# Reshaping a minibinder against a Streptomyces protein

The surface our binder covered was a patchwork of helices and loops, with hydrophobic side chains lying among charged ones. It belonged to a glycine-rich domain-containing protein from an unclassified Streptomyces.

Here is the target, possibly a single domain of that protein: MPTTDPTTPIKKVDPRKLMDEHLLDRLSTRITADHRHMEHEYARRIMTETVKFLVAGVKSDGPLSPSETVDIGWHTFILHTADYAEFCDRVAGYFIHHNPEYLDRKTHGGPKNVRQRTLDAITAAGFEVDLPLWPAVADCHQCHAGCHDSPK

And here is the 92-residue minibinder we started from: SKEAARIRAARRLARRAERAIRRGASREEIKERLFNFLVRAMVQVDDEEEIARLMARMEALLKSRGNEALLAYLRELREIYDEFRKEREARQ

Predicted starting complex, target first:
């Protein structure tokens, strides 16, 4: 059995192997229907990242939180309830519930810490993070009016 | 333990695949069950040795039945699994 070779580049696991291509296209099309400015390939990136995020959460011991961008994909997927339930059964063996993200911020050192833990979990699950889909968040309740950590 | 439960779930999926192979289920059904096993193994199970044993058992069953296309598919799944584990080791 080959061992890890430090000179060999780390290969990405293709997350689309965890979701049927027709389903990926349908969800991406739904995203573009709801967000007219968005290109179909960008919506496919969002759904791909959503799959990475959901899989990372199955193995993680701590709470993870989606970015606003990734949450578009998660919300879209949940609304396709039969497909979502089948995916959850396949990757987890149980239904993956959408949890309020504000609890993660307060309990785990604020939105920057939760974001970093989430990105680390995706990497630990064997995926490469699509970083532009994870914009930085403000790390305070007092910095500014626009920084109030409004629950979504 | 959580790992013991995860191993039991993976074993159950492997047995479902094996039963489908033994009863001569369609190629599509067998591929789906092998894929479901792969996904659970990749996502949840840390015990690589146990997963390797389960894959070897399914491979031997497919060889004994002369299922060349399914054997090739299982070997492809094995390569995906091995690459996934290498990436996890490299990141840890």

Every structure and binding outcome you will meet was computed, and none was measured. At the start, the binder met the target mainly through its second and fourth helices. Each new design was made from the best design so far and compared with it, and the substitutions were always in the binder.

## Gln44 to Trp and Arg91 to Asn

Taken as a pair, Gln44 to Trp and Arg91 to Asn appeared to disfavor predicted binding. In helix 2, Gln44 had rested against target Val58 and hydrogen-bonded to the backbone of Ala92. In helix 4, Arg91 had lain across target Thr123, Gly126 and Phe127. The variant could not be placed reliably, and we could blame neither substitution alone.

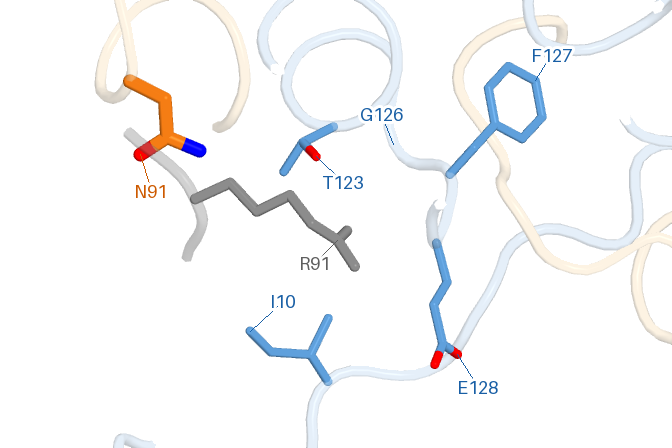
Arg91 to Asn overlaid on the earlier pose, with the old side chain gray, the new one orange, and target residues including Thr123, Gly126 and Phe127 blue. Each close-up shows one of several predicted models, with close polar atoms joined by dashes; a bond that most other predictions lack is treated as absent in the text.

## Glu87 to Ala

The Glu87 to Ala variant was predicted to bind the target far worse. Glu87, in helix 4, had only grazed target Lys12 and Val13, yet without it no convincing complex emerged. Such faint contacts did not explain the loss.

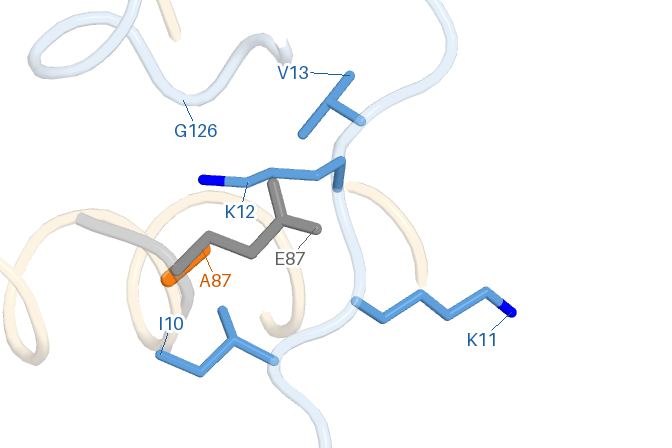
Glu87 to Ala, beside target Lys12, Val13 and Gly126.

## Arg91 to Ala

In the modelled complex, Arg91 to Ala was an affinity-reducing change. The binder's placement became uncertain, perhaps because this version of the interface relied on the long arginine reaching target Thr123, Gly126 and Phe127. We still held the starting design.

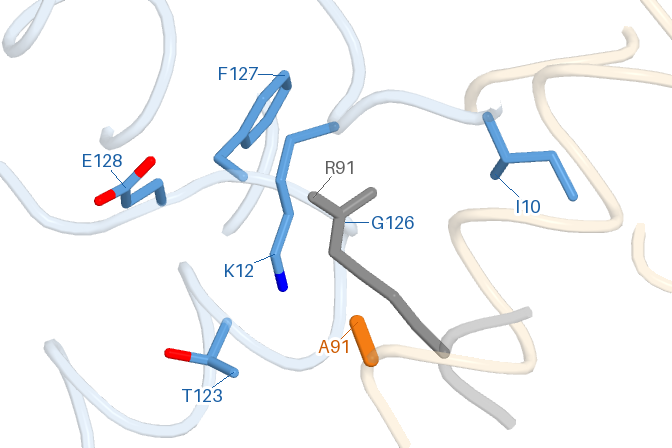
Arg91 to Ala, near target Thr123, Gly126 and Phe127.

## Ile80 to Asp

Taken on its own, Ile80 to Asp appeared to favor binding in the prediction. The isoleucine, in helix 4, had no lasting partner on the target, whereas aspartate settled against target Lys17 and formed a salt bridge. Farther along the helix, Phe84 gained contact with target Phe127, and Glu87 with target Val13, although binder Arg6 no longer packed against target Lys59. Offering the positive Lys17 a carboxylate probably drove the gain, and Asp80 was carried forward.

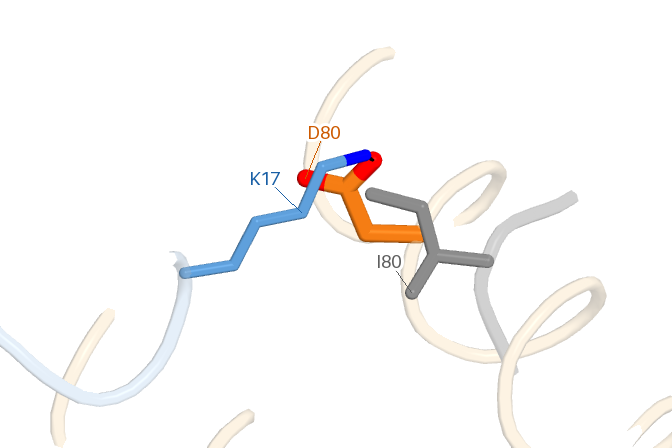
Ile80 to Asp, with target Lys17.

## Glu32 to Lys

The Glu32 to Lys variant was computed to bind the target better. In helix 2, Glu32 had sat close to target Glu86, one negative charge beside another. Lysine turned that likely repulsion into a salt bridge, a plausible source of the improvement. Meanwhile, binder Asn36 traded its hydrogen bond to target Arg90 for packing, and binder Arg6 again leaned on target Lys59. Lys32 joined Asp80 in the best design so far.

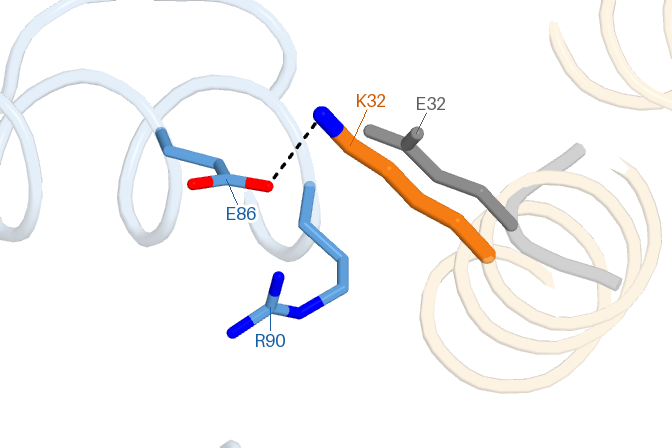
Glu32 to Lys, with target Glu86 and Arg90.

## Phe84 to Ile

For the binder in complex with the target, Phe84 to Ile was predicted to reduce affinity sharply. The ring of Phe84, in helix 4, had nestled against target Val13 and Phe127, and isoleucine yielded no dependable pose. Isoleucine is also hydrophobic, so the ring's reach or flat shape probably mattered.

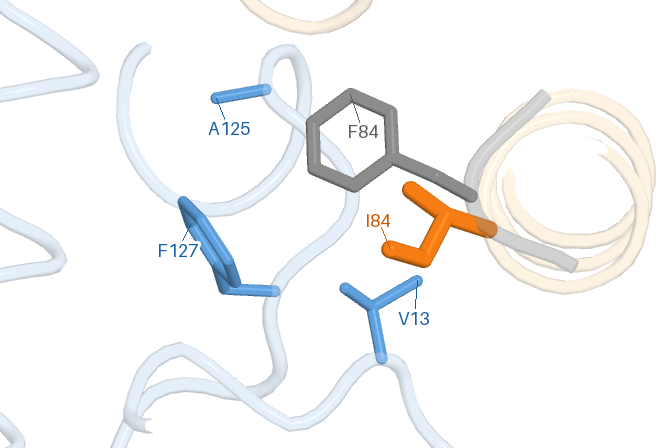
Phe84 to Ile overlaid on the earlier pose, with target Val13, Ala125 and Phe127.

## Phe84 to Val

By itself, Phe84 to Val appeared to disfavor modelled binding strongly. Again the binder found no clear position. Valine is smaller still, and presumably could not span target Val13 and Phe127 either, so Phe84 stayed.

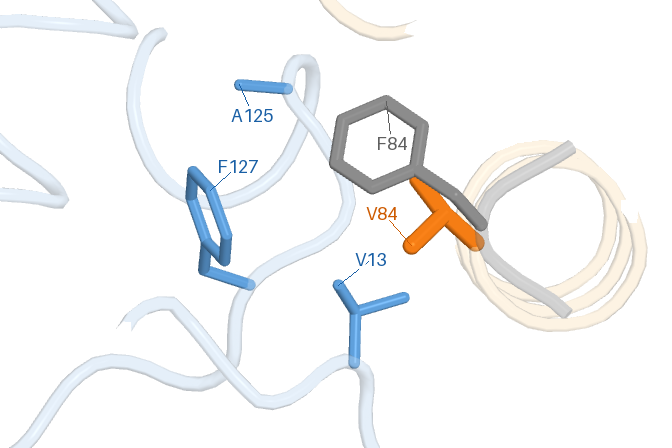
Phe84 to Val overlaid on the earlier pose, with target Val13, Ala125 and Phe127.

## Val43 to Tyr

The Val43 to Tyr variant was expected to bind the target much worse. Val43, in helix 2, had fitted among target Val55, Val58 and Val91. With tyrosine there was no trustworthy complex to inspect, but a bulky ring with a polar tip likely overfilled this hydrophobic spot. The valine remained.

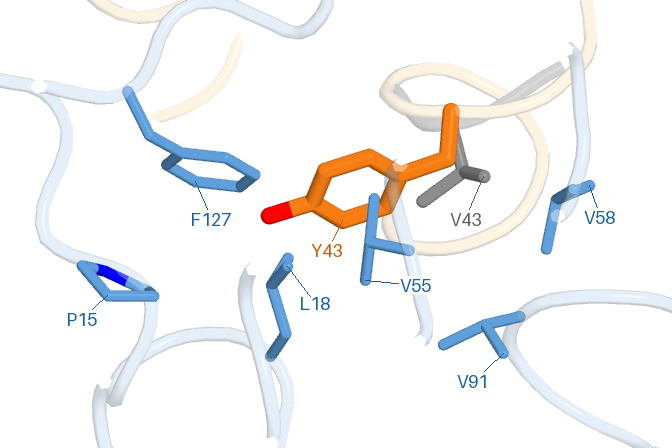
Val43 to Tyr overlaid on the earlier pose, among target Leu18, Val55, Val58 and Val91.

## Met42 to Ala and Arg91 to Ala

In the computed complex, Met42 to Ala with Arg91 to Ala was an affinity-enhancing change. Met42, in helix 2, had merely brushed target Leu18, and Ala42 made no persistent contact. Arg91 had by now been touching target Thr123 and Gly126, while Ala91 sat against Thr123 and Ala124. Binder Val43 lost its contact with target Val91.

Remember that Arg91 to Ala alone had hurt the starting design. Here it came with Ala42, in a binder already carrying Asp80 and Lys32, and any of those might have made the arginine dispensable. Both alanines were kept, with neither credited separately.

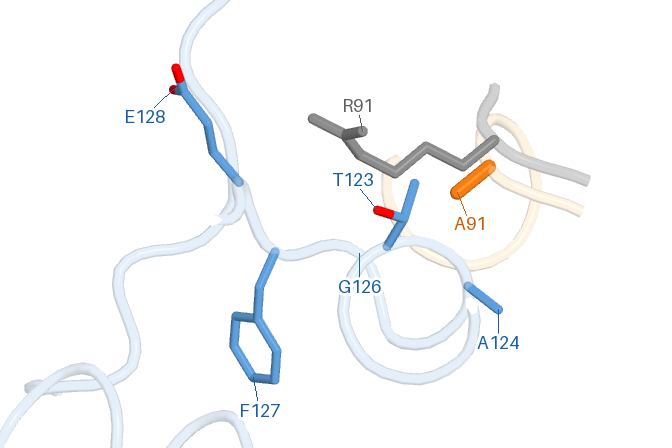
Arg91 to Ala, with target Thr123, Ala124 and Gly126.

## Phe84 to Ile, revisited

Taken alone in this updated binder, Phe84 to Ile again appeared to weigh heavily against predicted binding. Phenylalanine had still been touching target Val13 and Phe127, and its replacement left the pose unresolved. The gains elsewhere had apparently not relieved the need for the ring.

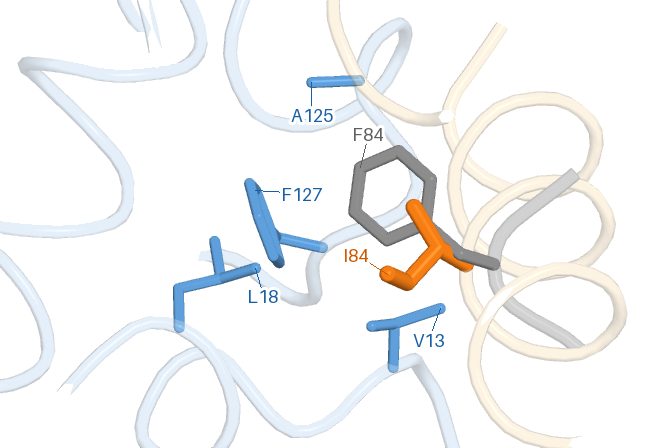
Phe84 to Ile overlaid on the earlier pose, with target Val13, Leu18 and Phe127.

## Glu87 to Ala, revisited

The Glu87 to Ala variant was now predicted to bind the target better. By this stage, Glu87 lay against target Lys12, Val13 and Gly126, with a salt bridge to Lys12. Alanine retained only the Gly126 contact, so the contacts offered no explanation for the gain. Notice that the same substitution had been very damaging in the starting sequence. This time it was carried forward.

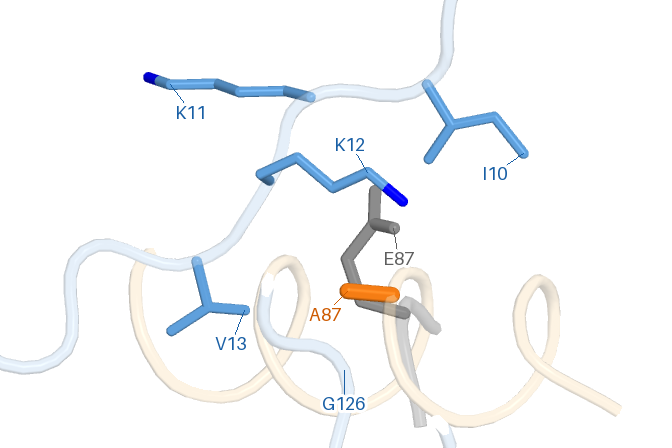
Glu87 to Ala, near target Lys12, Val13 and Gly126.

## Arg88 to Met

For the bound minibinder, Arg88 to Met was modelled as an affinity-reducing change. Arg88, in helix 4, had touched target Ala125 while holding its positive charge near target Lys59. Methionine removed that charge and packed against both residues.

But the neighborhood of target Lys59 changed too. It gained a backbone hydrogen bond from binder Val43, exchanged binder Arg6 for Arg85 as a like-charged neighbor, and lost both its packing with Arg6 and its salt bridge with binder Asp46. Those losses may have outweighed the gains, and Arg88 stayed.

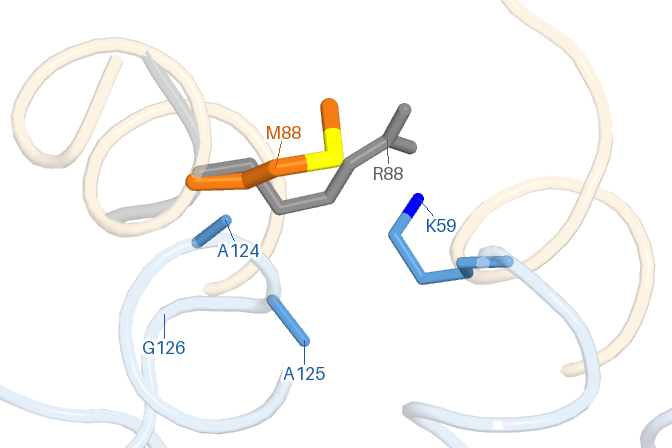
Arg88 to Met, with target Lys59 and Ala125.

## Glu83 to Trp

On its own, Glu83 to Trp appeared to disfavor computed binding severely. Glu83, in helix 4, had formed a salt bridge with target Lys11. Tryptophan lay against target Ile10 and Lys11, but the added packing apparently could not replace the charge pair. The glutamate was retained.

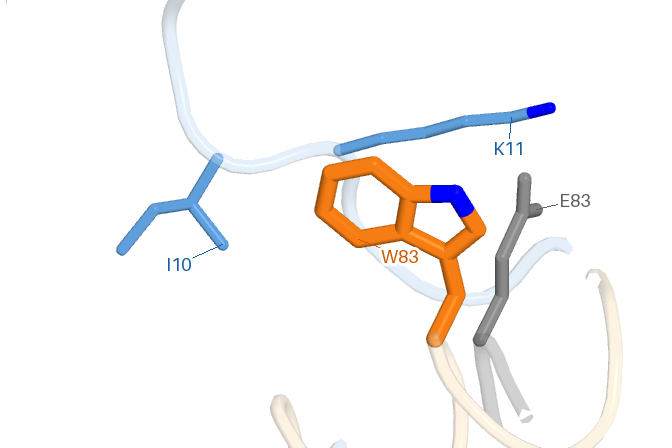
Glu83 to Trp, beside target Ile10 and Lys11.

## Phe35 to Lys and Val39 to Leu

The variant combining Phe35 to Lys and Val39 to Leu was predicted to bind far worse. In helix 2, Phe35 had covered target Lys17, Leu18, Met19 and Arg90, whereas lysine scarcely reached Lys17. Val39 had touched target Leu18, Arg90 and Val91, and leucine kept only Leu18.

Binder Glu83 gained a salt bridge to target Lys17, but binder Phe84 and Arg6 lost their packing against target Phe127 and Lys59, respectively. A positive charge among basic residues, a larger side chain in a snug space, or both could have been responsible. Neither was kept.

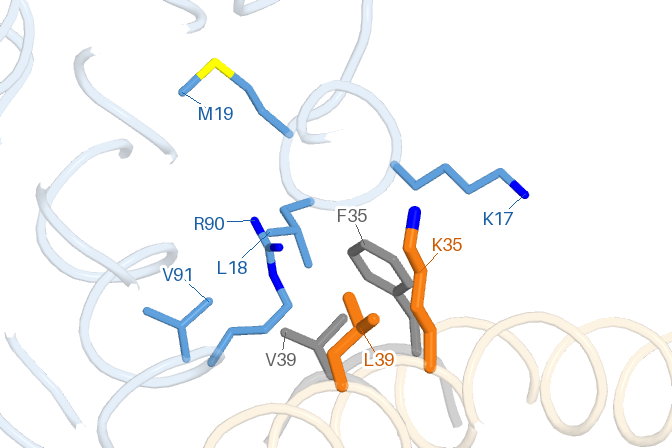
Phe35 to Lys and Val39 to Leu, with target Lys17, Leu18, Met19, Arg90 and Val91.

## Ala5 to Arg and Ala52 to Glu

In the modelled complex, Ala5 to Arg with Ala52 to Glu was a roughly affinity-neutral change. These positions, in helices 1 and 3, had no stable contact with the target before or after, which probably explained the indifference. The pair was not adopted.

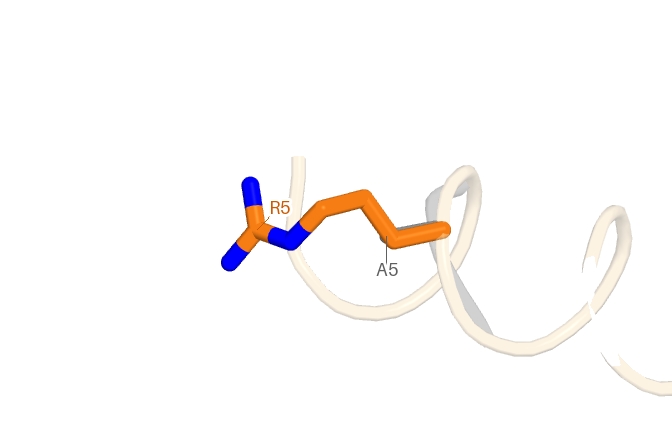
Ala5 to Arg, with no target residue near enough to show.

## What this target wanted from a binder

The best design overall carried Glu32 to Lys, Met42 to Ala, Ile80 to Asp, Glu87 to Ala and Arg91 to Ala. It was predicted to bind far better than the start, through a confidently modelled interface.

Here is its sequence: SKEAARIRAARRLARRAERAIRRGASREEIKKRLFNFLVRAAVQVDDEEEIARLMARMEALLKSRGNEALLAYLRELREDYDEFRKAREAAQ

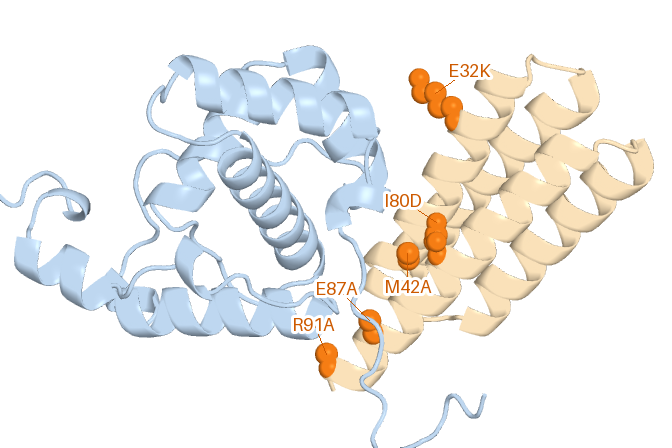
The whole final complex, with the target pale blue, the binder pale orange, and side chains that differ from the start as orange spheres.

The predictions favored a closely fitted hydrophobic center. That meant an aromatic ring at binder position 84 against target Val13, Leu18 and Phe127, and a compact valine at 43 against target Val55 and Val58. They also favored keeping binder Phe35 and Val39 over target Leu18 and Arg90, though these were only changed together.

Around that center, they favored complementary charges: binder Lys32 opposite target Glu86, and binder Asp80 and Glu83 opposite target Lys17 and Lys11. Binder Asp46 also paired with target Lys59, while binder Arg40 and Gln44 hydrogen-bonded to the target's backbone. Alanines at binder positions 87 and 91 were favored only in the company of other substitutions.

What the predictions argued against was swapping the binder's ring at 84 for a branched side chain, crowding position 43, or giving up the charges at 83 and 88 for hydrophobic packing.